The binder covers a two-part surface on a GNAT family acetyltransferase from Devosia: a helix running into an acidic loop, and neighboring strands that carry aromatic, aliphatic and basic side chains.

Target sequence: MGGVLRLRKHLSGPLLAPAWPAGVRLLPVSTVAPEALHAILETAYANGFGSVPAFADWWLSITSDEEYDPALVFIAADETDQPIGLALCWTGGFIKDIAVSQPWRGKGIGESLLHAVFAAFKHRGLEHVDLKVMAANAPAICLYHRVGMVEVAL

Starting minibinder, 89 residues: NERLKELYEKFLAQDPKNFADFKEFMKEEGGGIRRELRRHRQESTSLEDDALQERAERFFVAFLRGGEDDFEALVEELKKIMKKAVYGT

The two are predicted to dock like this:
């Protein structure tokens, strides 16, 4: 049961539009304090199987990367514009991180973030989007299957 | 990864002797090295390669912040990271 899976969404077929809960919307990364994004990831990785570097190192690492694109940072926010979910992607068609803050889980936000990601990469002409997930992370894998991602061989 | 091996061999052949030469090498090749190290991790299911990628990103942060006094440590760290990615050792 150990190990890591690579999952893929093929973008050639029809895609579902994101469906947001009432009061939830996407914000551009330029309107959000990046410390809030870091906090979402820190909390999500508190399970002991990963870590996030300290904020300043984390942000420098992301924003100095050639594959960083602010248009590929998907931020779900509540009605007061507080960030509650994040999908952070590389231009080459890879989801680096995806997380929803605990009070907001189970409301379809993760699914909607993924649909927004898929639509953005399809618009850019990519044929697929990938991520890696620990095989033991059954809730995440269930979500990824629901949005049509499939395991691919490496 | 054949491209990553080419970059590693190029780095060893350049053998920068000071921080200015190292910065010039990294200006030319650093982006490609970073991209290929990410690709190496993305194409692996090994937790060891995930850890190697984290180590590589710490290196790039340290390089971006570094100065002349960091030269020898940074050159040695990059050699070790790339060697491990190419040969597993």
């Amino acid at each position: 049961m150990g190990g890591v899976l690579r999952l893929r969404k093929h973008l050639s077929g029809p895609l579902l539009a994101p469906a947001w809960p009432a009061g939830v919307r996407l914000l551009p990364v330029s309107t959000v304090a990046p410390e809030a994004l870091h906090a979402i990831l820190e909390t999500a990785y508190a399970n002991g199987f990963g870590s996030v570097p300290a904020f300043a190192d984390w942000w420098l690492s992301i924003t100095s990367d050639e594959e960083y694109d602010p248009a590929l940072v998907f931020i779900a926010a509540d009605e007061t514009d507080q960030p509650i979910g994040l999908a952070l992607c590389w231009t080459g068609g890879f989801i680096k991180d995806i997380a929803v803050s605990q009070p907001w889980r189970g409301k379809g936000i993760g699914e909607s973030l993924l649909h927004a990601v898929f639509a953005a990469f399809k618009h850019r002409g990519l044929e697929h989007v990938d991520l890696k997930v620990m095989a033991a992370n059954a809730p995440a894998i269930c979500l990824y299957h629901r949005v049509g991602m499939v395991e691919v061989a490496l | 990864n054949e491209r990553l091996k080419e970059l590693y061999e190029k780095f060893l052949a350049q053998d920068p002797k000071n921080f200015a030469d190292f910065k010039e090498f990294m200006k030319e090749e650093g982006g490609g090295i970073r991209r290929e190290l990410r690709r190496h991790r993305q194409e692996s299911t090994s937790l060891e390669d995930d850890a190697l990628q984290e180590r590589a990103e710490r290196f790039f942060v340290a390089f971006l912040r570094g100065g002349e006094d960091d030269f020898e440590a940074l050159v040695e760290e990059l050699k070790k990271i790339m060697k491990k990615a190419v040969y597993g050792t």

Binder helix 3 lies against the target helix, while helix 2 and the loop after it reach from the acidic loop to the strands. All structures and binding changes here come from computation, with nothing measured in the lab. Each step edits the working design, meaning the best so far. Target residues are always labeled as such, and the rest are the binder's.

## Step 1: A20D+L47E+E72D

This set is predicted to destabilize the complex. L47 in helix 3 rests against target V4, whereas glutamate only grazes target G3. Losing that hydrophobic contact could matter, but positions 20 and 72, both away from the interface, change too, so L47E cannot be singled out. The edits are dropped.

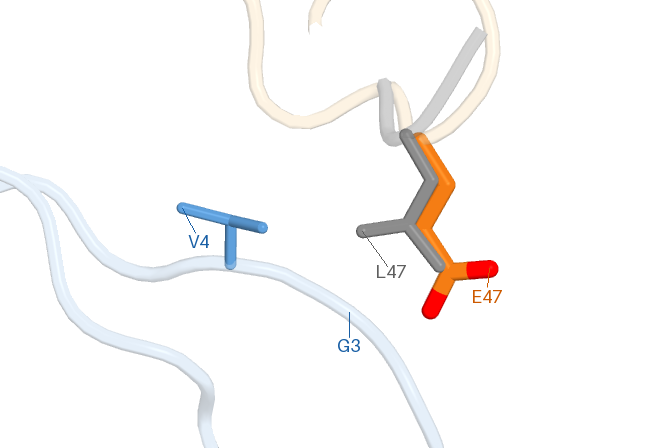
L47E near target G3 and V4, with the old side chain gray, the new one orange and target residues blue. These views use one predicted model apiece and draw its polar contacts as dashes; the text counts only contacts that most of the models share.

## Step 2: R35H+L47S

This variant is expected to bind far less tightly than the working design and is discarded. R35 in helix 2 normally forms a salt bridge with target E66, which a shorter, mostly neutral histidine would struggle to keep. Serine also offers target V4 less hydrophobic surface. Both explanations are inferences, since the variant has no reliable modelled placement.

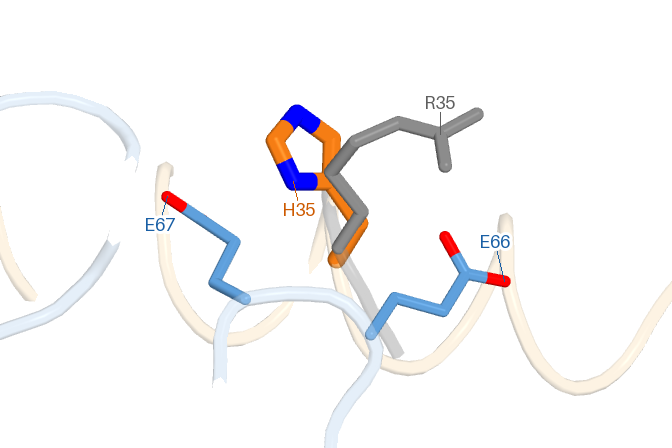
R35H beside target E66 and E67.

## Step 3: S44R+T45I+V61I

The computed effect is unfavorable, so the working design stands. In the loop, R44 preserves the backbone hydrogen bond to target K132, while I45 keeps target L154 but loses target V4. In helix 3, I61 meets target D57 and S61 just as valine does. The larger side chains find no new partners.

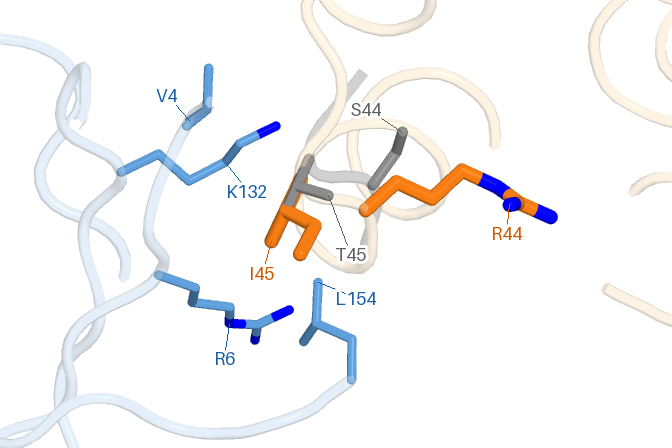
T45I and S44R with target V4, R6, K132 and L154.

## Step 4: Q42E+L64V+E72D

These edits seem to hurt predicted binding and are left behind. E42 retains the backbone hydrogen bond to target R6 and the contact with target F94, V64 still touches target L60, and position 72 stays off the interface. The contacts do not explain the decline.

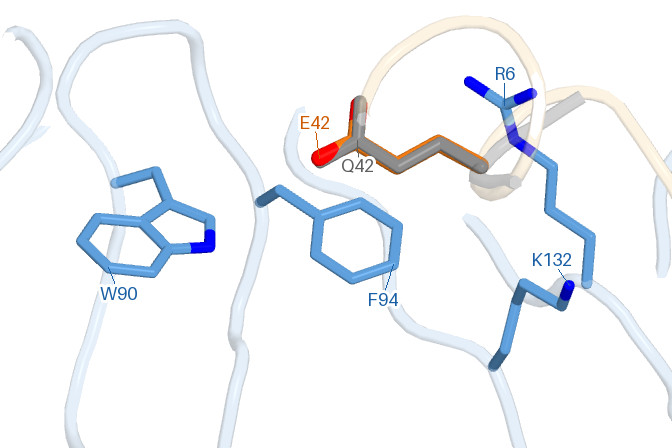
Q42E among target R6, W90, F94 and K132.

## Step 5: R34P+E57Q

The pair strongly destabilizes the modelled complex and is rejected. R34 hydrogen-bonds to target S61 and S64 and pairs with target D65, while E57 also bonds to target S61. The variant cannot be placed with confidence. Proline removes the arginine's charge and may distort helix 2, although E57Q could contribute.

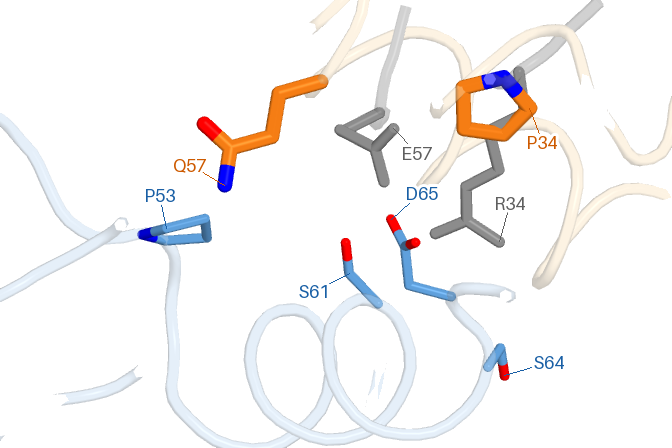
R34P and E57Q with target P53, S61, S64 and D65.

## Step 6: R41W+E43N

This variant is predicted to bind more tightly and becomes the working design. Near the end of helix 2, R41 holds a positive charge close to target K132. Tryptophan removes that likely repulsion and keeps the backbone hydrogen bond. N43 gains a hydrogen bond to target R6, which E43 only brushes, and T45 adds a backbone bond with target V4. Either edit could account for the gain.

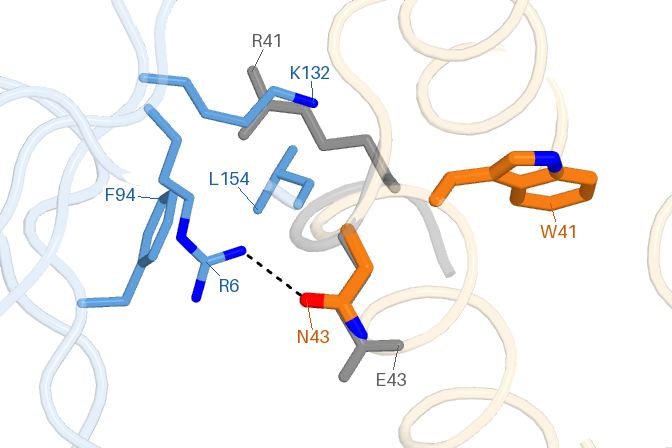
R41W and E43N with target R6, F94, K132 and L154.

## Step 7: R34L+D50E+E57I

The effect on computed binding is very unfavorable, and none of these edits is kept. L34 still touches target D65 but cannot supply arginine's salt bridge or hydrogen bonds, and I57 loses the bond to target S61. E50 preserves the salt bridge to target K132. New contacts, including R39 with target E67, apparently cannot compensate for stripping this polar network.

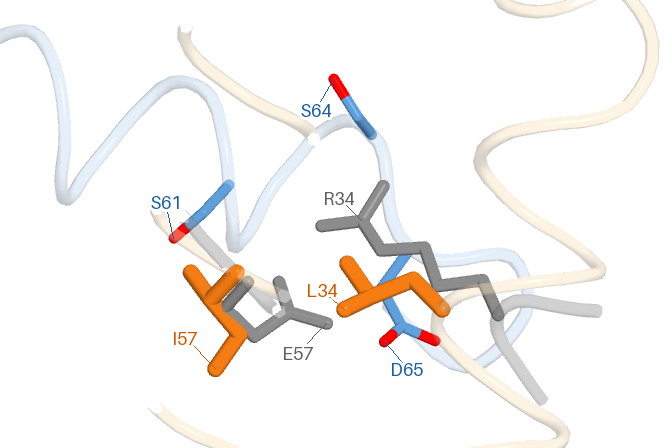
R34L and E57I beside target S61, S64 and D65.

## Step 8: R38I+E57M

This change appears to hurt badly in the prediction, leaving no dependable bound arrangement, and is dropped. R38 in helix 2 bridges target D65 and E67 and lies against target W90. Isoleucine cannot pair with those acids, and methionine is a poor substitute for E57's hydrogen bonding, so both are plausible causes.

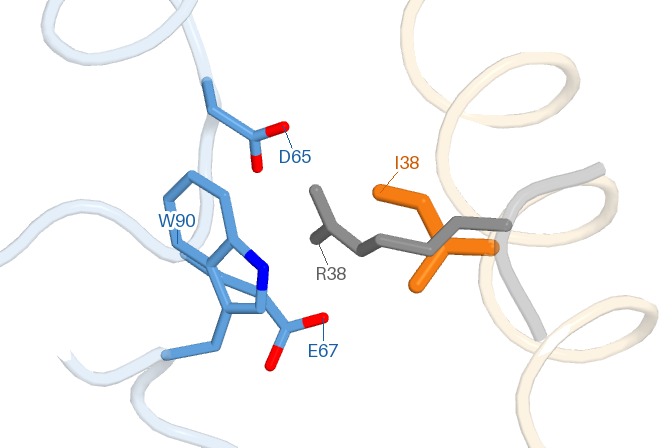
R38I, laid onto the earlier design's pose, with target D65, E67 and W90.

## Step 9: S44L+L47E+D50N

Together these edits are predicted to stabilize the complex, and all carry forward. L44 keeps the backbone bond to target K132. E47 gives up leucine's packing against target V4 and M134, and N50 in helix 3 loses the salt bridge to target K132. Those losses offer no explanation for an improvement. L47E also appears in the losing set of step 1, a reminder that a group's outcome need not apply to each member.

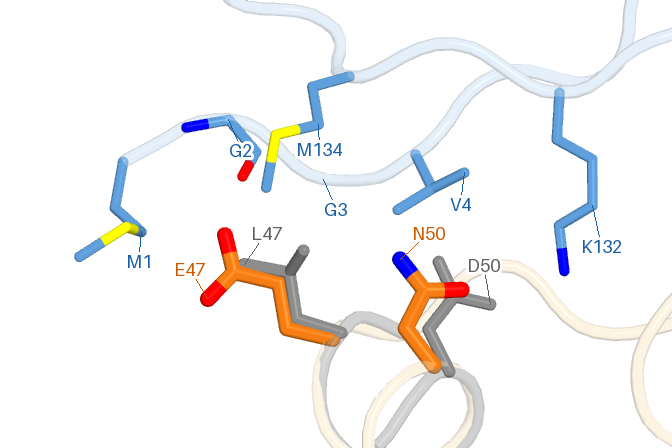
L47E and D50N with target M1, G2, G3, V4, K132 and M134.

## Step 10: R35V+N50Q

The variant is expected to bind less tightly, so the working design stays. V35 touches target E67 but forfeits the salt bridge to target E66. Q50 settles against target V4, which N50 only skims, while W41 loses the packing it now has against target F94 and K132. The lost charge pair and ring contacts may both count.

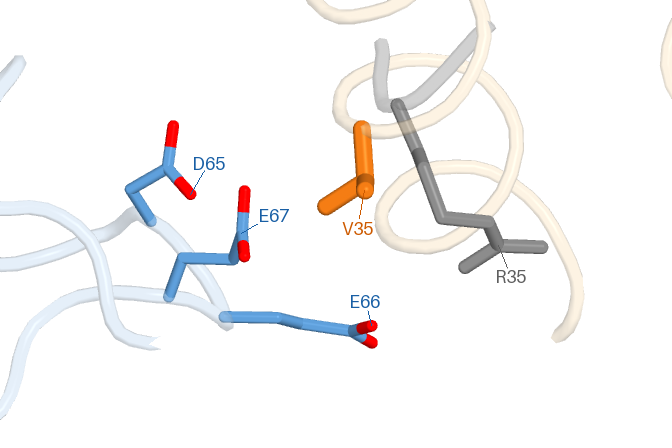
R35V beside target D65, E66 and E67.

## Step 11: E57M+L64T

The predicted effect is strongly unfavorable, with no trustworthy binding geometry, and the pair is discarded. Both edits alter the face of helix 3 that meets the target helix. Methionine presumably sacrifices the hydrogen bond to target S61, while the smaller, more polar threonine would cover target L60 less well than leucine.

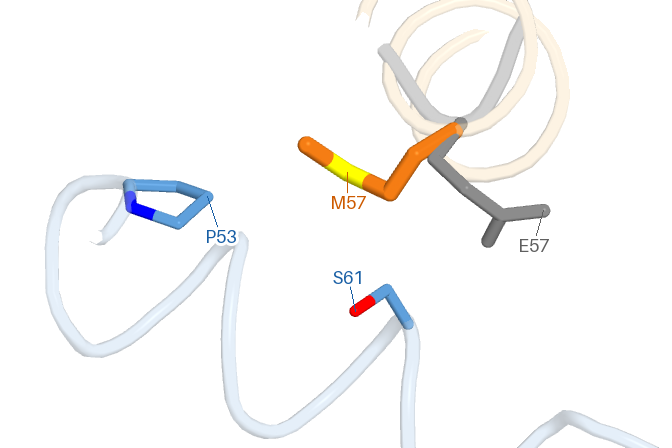
E57M near target P53 and S61.

## Step 12: T45I+E47L

These edits seem to weaken modelled binding and are not retained. I45 still contacts target V4 and L154 but loses the backbone bond to the former. Restoring L47 only exchanges glancing contacts, without recovering its earlier packing. As in step 3, isoleucine may be too bulky for this loop, though neither step isolates it.

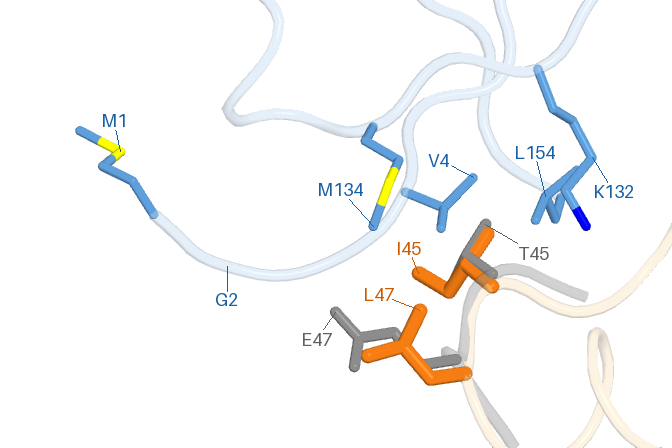
T45I and E47L with target M1, G2, V4, K132, M134 and L154.

## Step 13: L44S+T45S

This pair stabilizes the computed complex and joins the working design. Position 44 bonds to target K132 through the backbone whether it holds serine, leucine or arginine. S45 loses threonine's backbone bond to target V4 and only grazes target V4 and L154, while R34 regains a bond to the backbone of target S64. Smaller loop residues may let helix 2 seat better.

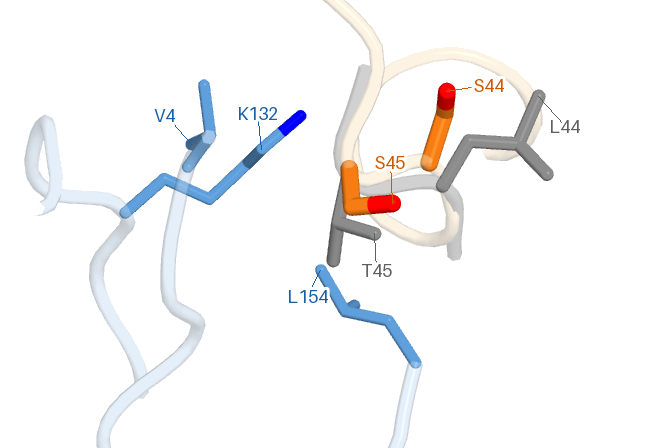
T45S and L44S with target V4, K132 and L154.

## Step 14: W41Y+E72P

This variant is predicted to bind far less tightly and is set aside. Y41 keeps the backbone bond but lacks tryptophan's packing against target F94 and K132, although N50 gains a hydrogen bond to that lysine. Position 72 has no steady target contact, yet proline could disrupt helix 4, so the smaller ring cannot take all the blame.

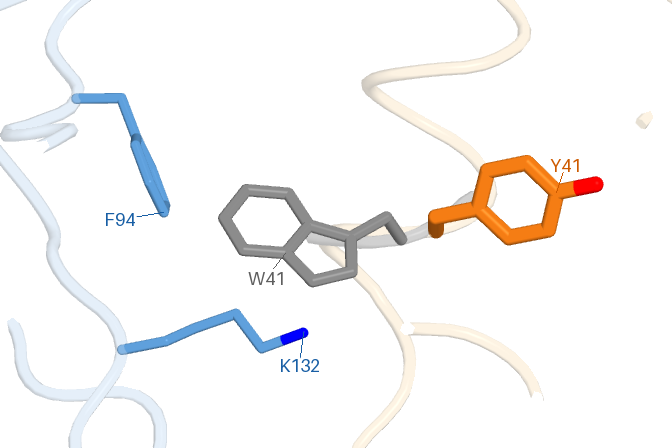
W41Y beside target F94 and K132.

## Step 15: Q42A+L64W

The computed effect is sharply unfavorable, and the working design is unchanged. Alanine removes most of the side chain that Q42 lays against target F94, and tryptophan may crowd the spot where L64 meets target L60. With no convincing placement for the variant, both readings remain tentative.

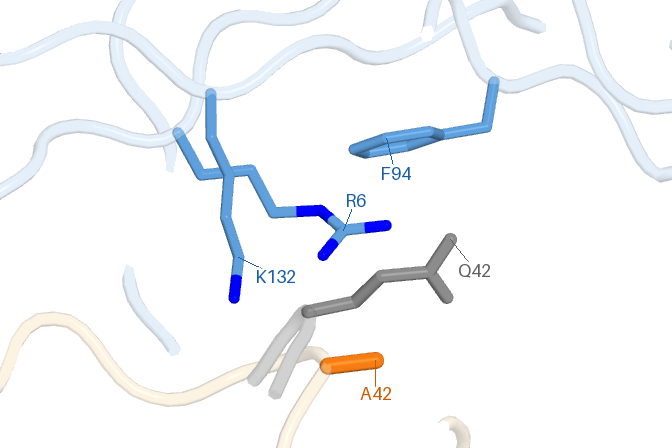
Q42A with target R6, F94 and K132.

## Step 16: N43M+R65Y

The change seems to reduce predicted affinity and is dropped. M43 loses the hydrogen bond to target R6. In helix 3, Y65 still leans on target L60 but gives up the salt bridge to target D57, and R34 loses its bond to the backbone of target S64. Those missing polar interactions are a plausible cause.

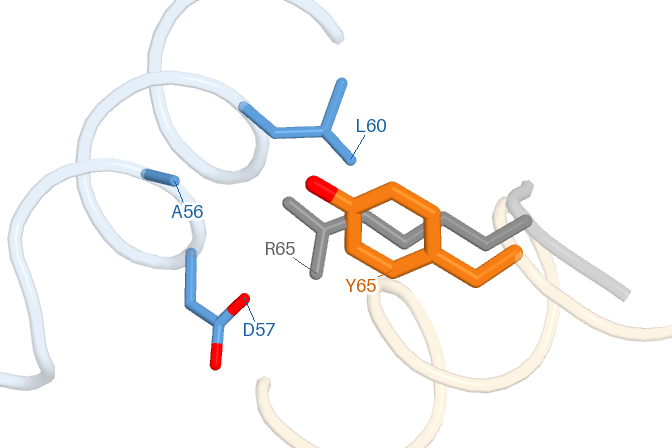
R65Y beside target A56, D57 and L60.

## The resulting design and the target's preferences

The best design comes from step 13 and is predicted to bind far better than the start. Its net edits are R41W+E43N+T45S+L47E+D50N.

Final sequence: NERLKELYEKFLAQDPKNFADFKEFMKEEGGGIRRELRRHWQNSSSEEDNALQERAERFFVAFLRGGEDDFEALVEELKKIMKKAVYGT

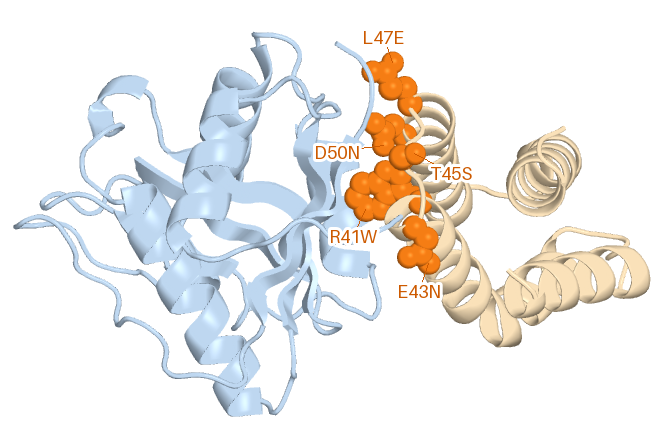
The whole final complex, with the target pale blue, the binder pale orange and side chains that differ from the start as orange spheres.

The predictions favor arginines at 34, 35 and 38, facing target D65, E66 and E67. Against the strands, they favor a large, uncharged aromatic at 41, glutamine at 42 beside target F94, and asparagine at 43 to bond with target R6. Small serines suit loop positions 44 and 45. Along helix 3, the preferred face has E57 bonding to target S61, moderately sized hydrophobic residues at 61 and 64, and R65 pairing with target D57. Neither hydrophobic packing at 47 nor a salt bridge at 50 appears essential.

The predictions disfavor replacing the acid-facing arginines, trading hydrogen-bonding side chains for hydrophobic ones at 43 or 57, resizing L64, and putting proline in a helix. Because every step combines edits, these preferences for individual positions remain inferences.